Antibody variants against a PqqD family protein

The target, a PqqD family protein from Bacteroidales: MKIDNNYKLRDIAGECIVVNQGTEQVSMTRIISLNESARTLYEALQGKDFETEDAAKVLVDTYQISQEQALTDAAKWISGLQKCGIIE

The starting antibody Fv: VH: QVQLVQSGAEVKKPGSSVKVSCKASGGSLYDARISWVRQAPGQGLEYLGYIITLRGTTRYNQKFKGRVTITADKSTSTAYMELSSLRSEDTAVYYCARNGDFDEFYSPMAYWGQGTMVTVSS VL: DVVMTQSPLSLPVTLGQPASISCRSSQSLELFPNYYNLYWFQQRPGQSPRRLIYKASNRSSGVPDRFSGSGSGTDFTLKISRVEAEDVGVYYCMQSRQFPYTFGQGTKLEIK

This is the structural model for those sequences.
Amino acid sequence: MKIDNNYKLRDIAGECIVVNQGTEQVSMTRIISLNESARTLYEALQGKDFETEDAAKVLVDTYQISQEQALTDAAKWISGLQKCGIIE
Amino acid sequence: QVQLVQSGAEVKKPGSSVKVSCKASGGSLYDARISWVRQAPGQGLEYLGYIITLRGTTRYNQKFKGRVTITADKSTSTAYMELSSLRSEDTAVYYCARNGDFDEFYSPMAYWGQGTMVTVSS
Amino acid sequence: DVVMTQSPLSLPVTLGQPASISCRSSQSLELFPNYYNLYWFQQRPGQSPRRLIYKASNRSSGVPDRFSGSGSGTDFTLKISRVEAEDVGVYYCMQSRQFPYTFGQGTKLEIK
């Protein structure tokens, strides 16, 4: 799976936001916010093909959390971004 | 489900300090915003400040600057708020609250503790 | 600080009738079009606050669909389509557009 390249990270008013830039039109209805760990996943995996286990490894390596917690959080991150059409 | 359990009621004298704990269960505090809010008897809500637990980043309402310290211990999933130089007007119920999950885009104050009554009297 | 002004402060309502609570901010709460840092909380008697609405119009998990939020800029509204006995309590709006975050004074909803 991979992140759609049309979505960009921005820092605005202390929030980390994903915004669809589009080639013809920006859709403001696709503004979502990320916490710090969700941003870390986005930055590490953007431009790459990955699976759930790859995302979990980023969390384990960065935050030294358990494999079980990392897999749970990675799956939630993937599911949330797939529902928004950001992960394909 | 995330549940926040706070420490018990406290009676304090003017000039002393109080430290209220907020323990999370059913969810992680490794990357959360924990807010602290108080409510004086019969009054509305007043925001004290927050901590971002991942890096320990804090922000305090200027009204309380110098008297409020917010900390967190990720290993015990517990956040703390300490209020020093207590005055009678600090008598209130103190609440902690955690942001929502991704499906609510981490929006603030989705899960609330039961509150901790702090009474300041001489 | 951003001042949040609620109206009315006391709201007696007949059971089964609609209710509407207004919240005004002293500054715009818009970060982007349709992205407002405005929240609604309910506090039932003797209980902790409960978040009802986030980002002006989104219901929190577990909140009945009879609750709805709307508004833009500086003017926001919480509506209850049919008031039930369990809706008795105090309702607060809050802004997070500018720190410190600030609450309205509260609106006490009562059954006539």

The site spanned target strands bearing I12, E15 and I32, the loop residue N35, and helices bearing E36, S37, D73 and G80. Each chain is numbered sequentially; antibody residues are marked VH or VL, and unmarked residues belong to the target. All structures and binding changes here were computed, not observed. Each variant was made from, and ranked against, the best design so far, called the baseline.

The first substitution was VH D31→G, in CDR-H1. The aspartate had hydrogen-bonded to N35, S37 and the backbone of E36 and S37, while lying near the like charge of E36. The predicted effect was strongly negative, and the antibody could not be placed reliably. Losing the side chain's hydrogen bonds probably outweighed any relief from repulsion.

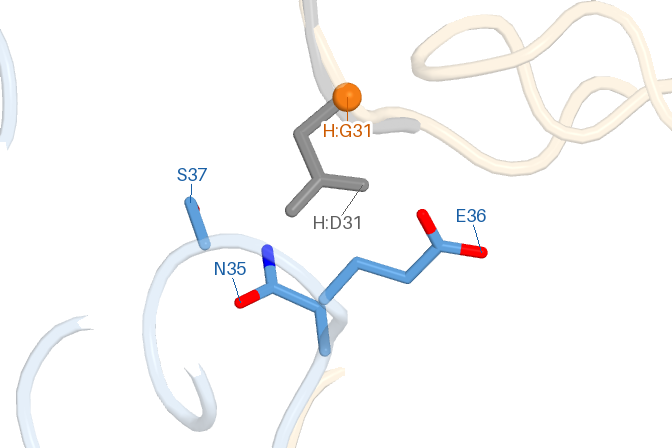
VH D31→G is laid onto the baseline pose, with the old side chain gray, the new residue orange, and target N35, E36 and S37 blue. The close-ups each come from a single predicted structure, whose polar contacts are dashed; the text counts only contacts that most of the models share.

VH S28→T was paired with VH Y30→R. The serine had only grazed Q69, whereas the tyrosine lay against S37, I65 and D73 and hydrogen-bonded to D73. By the model, this variant was less likely to bind, and its position was uncertain. Loss of the aromatic ring was a plausible cause, though neither substitution was tested alone.

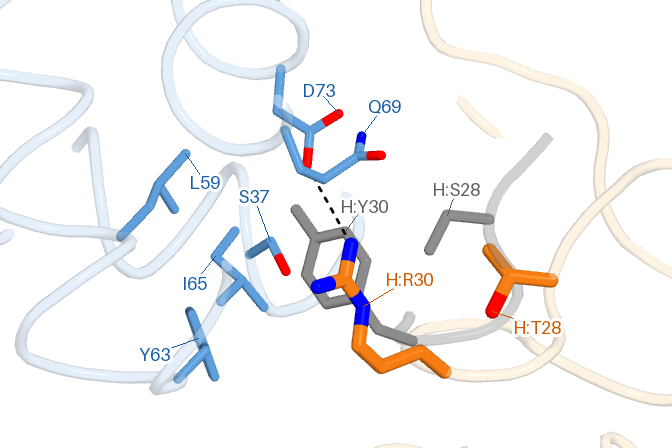
VH S28→T and VH Y30→R are shown with target S37, I65, Q69 and D73.

In CDR-H3, VH F102→D replaced a ring that rested on I32, G80 and L81. The substitution was expected to reduce affinity. No dependable pose emerged, but a carboxylate would presumably pay heavily for leaving water to sit on this nonpolar patch.

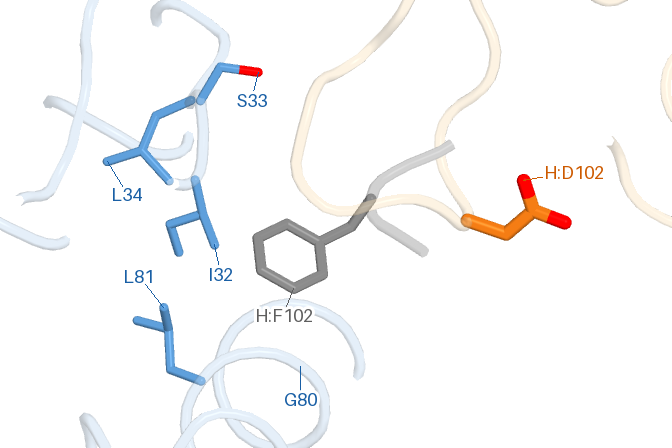
VH F102→D is laid onto the baseline pose near target I32, G80 and L81.

VL L31→K exchanged a CDR-L1 leucine that touched I12. The predicted effect was positive, and the variant became the baseline. The lysine lay against A13 and formed a salt bridge with E15. The pose shifted: E15 lost its hydrogen bond to VL N37 and its salt bridge to VL K55, while VH D101 gained a salt bridge with K76. The benefit may therefore have come from the whole rearrangement as well as the lysine's own charge pair.

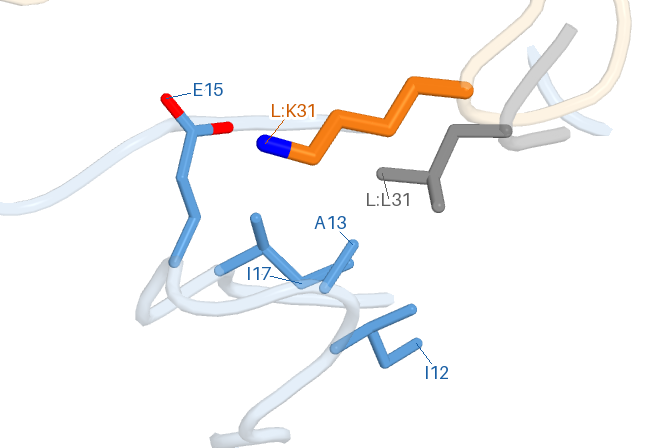
VL L31→K is shown with target I12, A13 and E15.

VH S107→T came together with VL Y35→N. The serine had no stable contact with the target, and the tyrosine leaned on I31. The pair was expected to enhance affinity greatly, and both were carried forward. The threonine still made no lasting contact, and the asparagine still met I31. Elsewhere, VL F32 gained contact with E15, VH Y106 left L34, and VH D31 lost its bond to the E36 backbone. These changes did not explain so large a gain, and neither substitution could be credited alone.

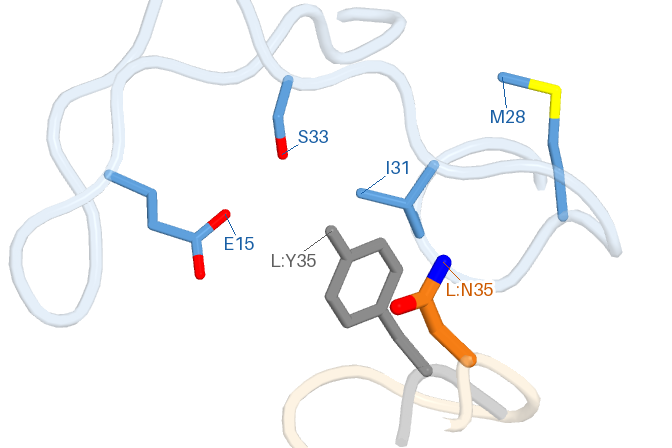
VL Y35→N is shown with target E15, M28, I31 and S33.

VH R55→H and VL K31→H altered residues that formed salt bridges with E36 and E15, respectively. The model made this variant far less likely to bind. Both histidines still touched their acidic partners, and VL H31 hydrogen-bonded to E15 and the backbone of I12 and A13, but neither formed a salt bridge. VL K55 regained its bridge to E15, while VH D101 parted from K76 and VH S28 lost a backbone hydrogen bond to Q69. Histidine is mostly uncharged at neutral pH, so weaker charge pairing was a likely cause, with each position's share unknown.

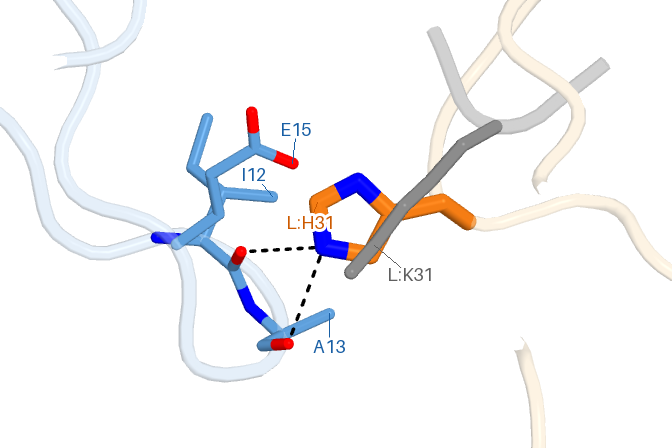
VL K31→H is shown with target I12, A13 and E15.

VH Y106→H changed a CDR-H3 tyrosine that by then rested only on N35. This substitution was expected to enhance affinity, and it joined the baseline. The histidine fitted against S33, L34 and N35 and hydrogen-bonded to the N35 backbone. Its smaller ring, with polar nitrogens, probably suited this stretch of main chain better.

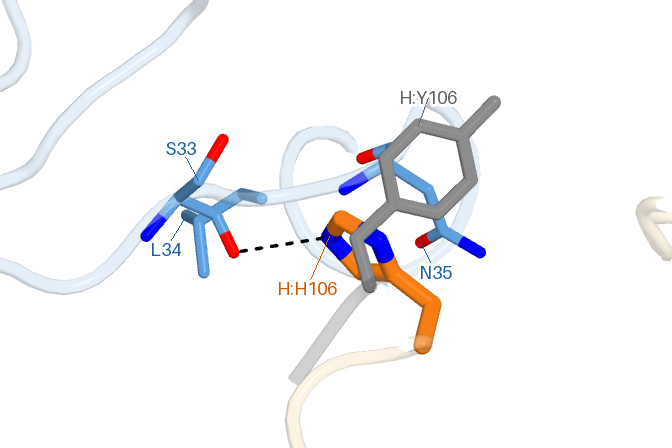
VH Y106→H is shown with target S33, L34 and N35.

VH D103→Q replaced an aspartate lying against K76. The predicted effect was negative. The glutamine still touched K76, so the contacts offered no explanation. The acid may have been attracted to the lysine's positive charge even without a salt bridge.

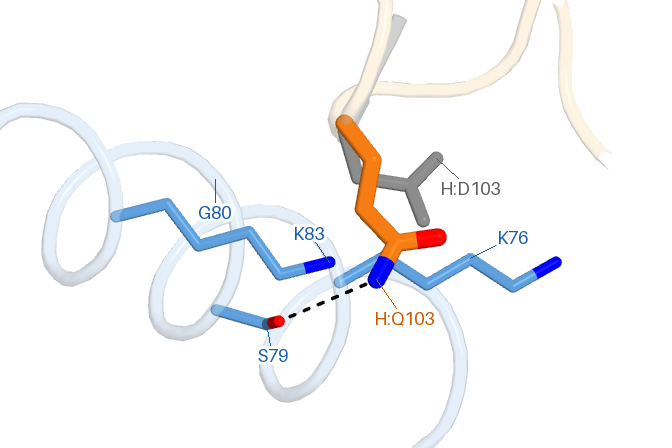
VH D103→Q is shown with target K76, S79, G80 and K83.

VH D103→I was combined with VH H106→Y, changing the aspartate beside K76 and the histidine bonded to the N35 backbone. A large reduction in affinity was expected. The isoleucine met R30, I32, G80 and C84 instead of K76, and the tyrosine touched S33 and L34 without the backbone bond. VH Y30 and VH D31 gained contacts with S37 and N35, respectively, but VH F105 lost I32 and G80, and VH S28 lost its bond to Q69. The isoleucine may have competed with VH F105 for the same surface, adding to the cost of removing the histidine.

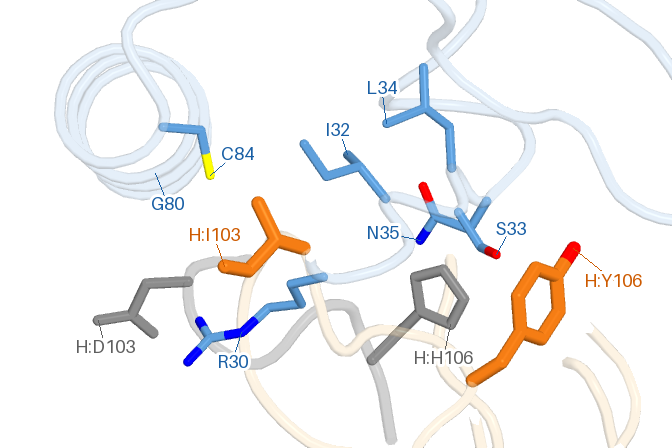
VH D103→I and VH H106→Y are shown near target R30, I32, N35 and G80, with the baseline antibody laid onto the new pose.

In CDR-H2, VH L54→Y enlarged a residue that contacted E36 and Y63. The predicted effect was about neutral, and leucine was retained. The tyrosine met the same partners, suggesting that the site had room for a ring but gained little from it.

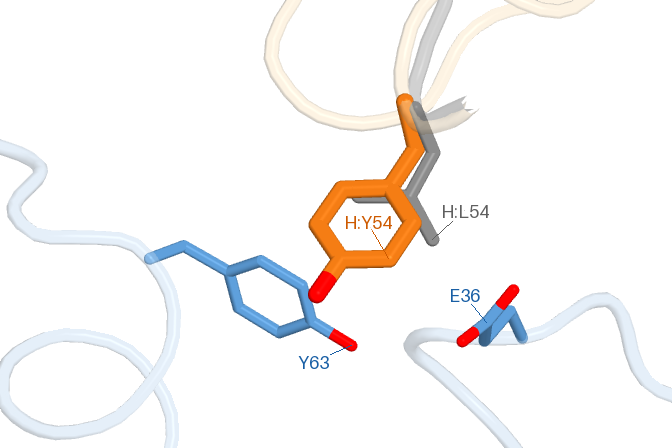
VH L54→Y is shown with target E36 and Y63.

VH D31→L put a nonpolar side chain of similar size in place of the aspartate bonded to N35 and S37. By the model, binding became much less likely. The leucine still touched S37 but made no hydrogen bonds. Taken with the glycine variant, this suggested that the position depended on polar interactions that bulk could not replace.

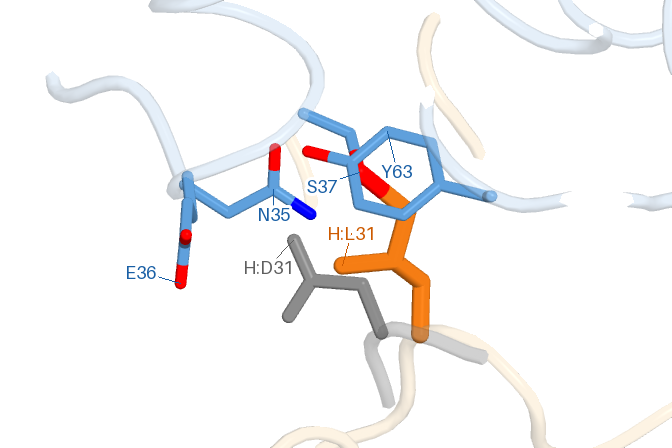
VH D31→L is shown with target N35, E36 and S37.

VL P33→G replaced a CDR-L1 proline that only brushed I31. Affinity was expected to stay about the same, and the baseline stood. The glycine had no persistent target contact, and VL K31 lost its hydrogen bond to the A13 backbone. Neither that bond nor the proline's rigidity appeared essential.

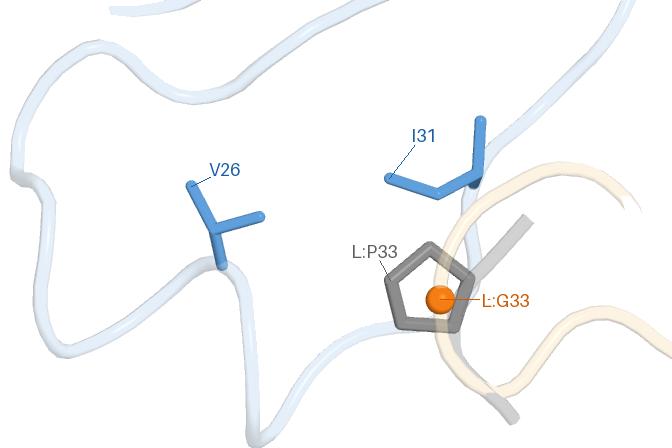
VL P33→G is shown with target V26 and I31.

VH F102→R and VL F32→M were made together. In this baseline, the VH ring sat among S37, A38, D73, K76 and W77, and the VL ring covered I12, E15, I17 and I31. The predicted effect was sharply negative, with no trustworthy pose. Arginine may have fitted poorly between the helices despite the nearby D73, and methionine may have covered the strands less well, but the effects could not be separated.

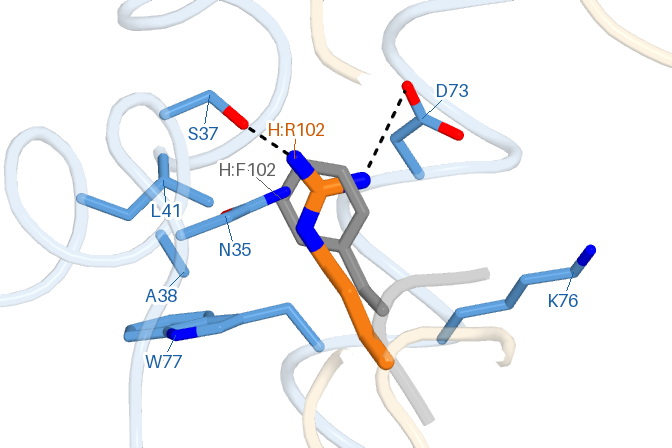
VH F102→R is shown with target S37, A38, D73, K76 and W77.

VH F105→L changed a CDR-H3 ring that spanned I32, G80 and C84. The model rated this variant less likely to bind. The leucine kept only I32, so hydrophobic character apparently did not suffice without the ring's reach.

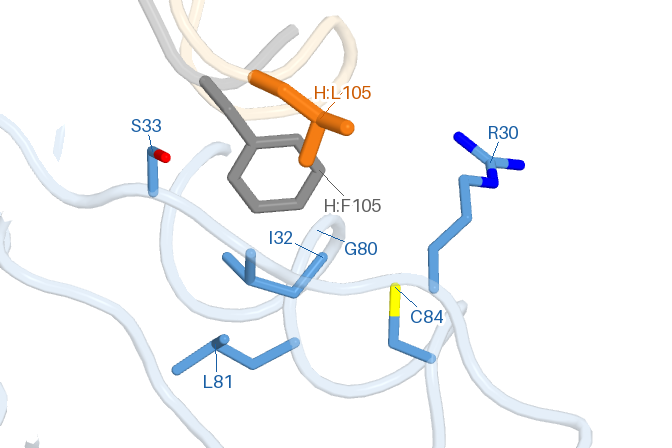
VH F105→L is shown with target I32, G80 and C84.

VH S28→D accompanied VH F102→R. The serine's backbone had hydrogen-bonded to Q69, and the phenylalanine had nestled between the helices bearing A38 and W77. The pair was expected to reduce affinity severely, and the modelled placement was unreliable. Neither substitution was isolated, but every variant with a charge at VH position 102 had ranked lower, consistent with a preference for a nonpolar side chain there.

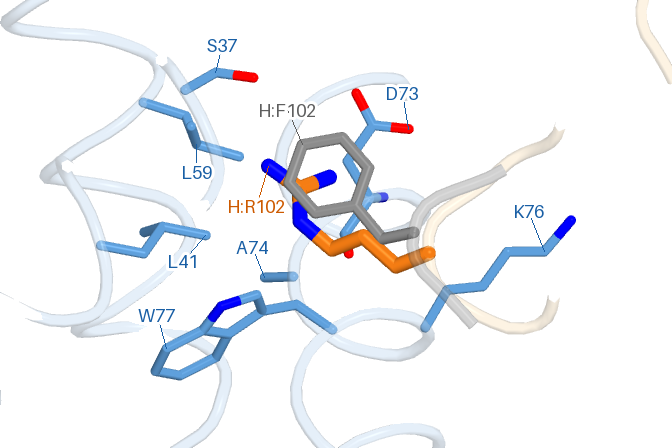
VH F102→R is laid onto the baseline pose near target S37, D73, K76 and W77.

VH S28→T and VH H106→Y altered the residues hydrogen-bonded to Q69 and the N35 backbone, respectively. Their predicted effect was strongly negative. The threonine touched Q69 and D73 without that bond, while the tyrosine contacted L34, N35 and A38 and bonded to the N35 side chain instead. The VH D31 backbone gained a bond to N35, and VH F105 lost G80. The result fitted a preference for histidine at VH position 106, although the threonine may have contributed.

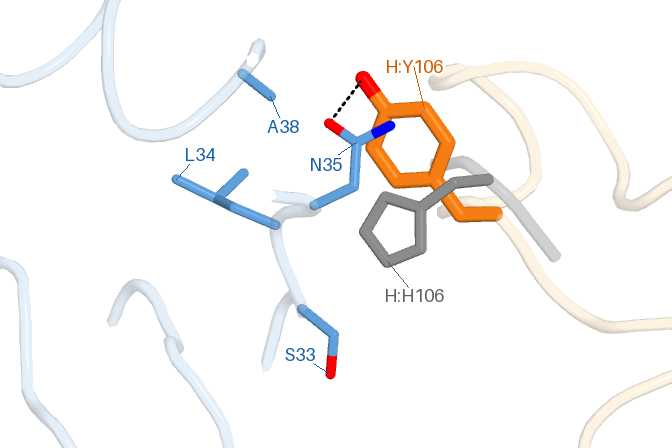
VH H106→Y is shown with target S33, L34, N35 and A38.

The best design of the series carried VH Y106→H, VH S107→T, VL L31→K and VL Y35→N. By the model, it was far more likely to bind than the starting antibody, and its interface was predicted with confidence.

Its sequence was: VH: QVQLVQSGAEVKKPGSSVKVSCKASGGSLYDARISWVRQAPGQGLEYLGYIITLRGTTRYNQKFKGRVTITADKSTSTAYMELSSLRSEDTAVYYCARNGDFDEFHTPMAYWGQGTMVTVSS VL: DVVMTQSPLSLPVTLGQPASISCRSSQSLEKFPNNYNLYWFQQRPGQSPRRLIYKASNRSSGVPDRFSGSGSGTDFTLKISRVEAEDVGVYYCMQSRQFPYTFGQGTKLEIK

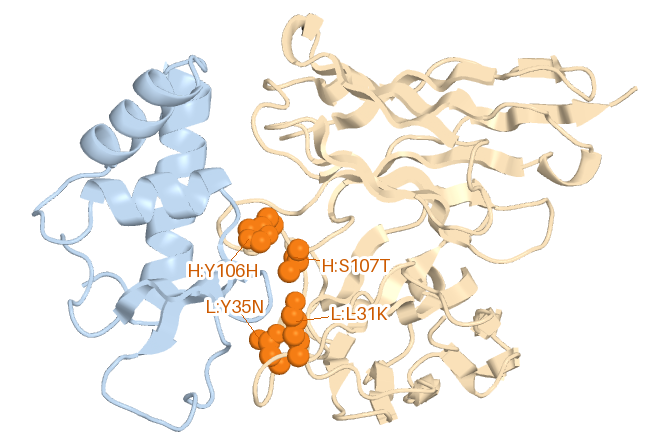
The whole final complex is shown with the target pale blue, the antibody pale orange, and the side chains that differ from the start as orange spheres.

Against this target, the predictions favored aromatic rings at VH F102, between the helices, and at VH F105, across I32, G80 and C84. Around N35 and S37 they favored compact hydrogen-bonding side chains, namely VH D31 and VH H106. They also favored complementary charge, with VL K31 at E15 and VH D103 near K76, which paired with VH D101 as well. The rings of VH Y30 and VL F32 and the salt bridge from VH R55 to E36 seemed worth keeping, though each was changed only alongside another residue; likewise, VH T107 and VL N35 were supported only as a pair. VH position 54 and VL position 33 tolerated the substitutions tried. The predictions argued against putting a charge at VH position 102, shrinking VH F105, removing the polar side chain of VH D31, restoring tyrosine at VH position 106, or neutralizing the residues that faced the target's charges.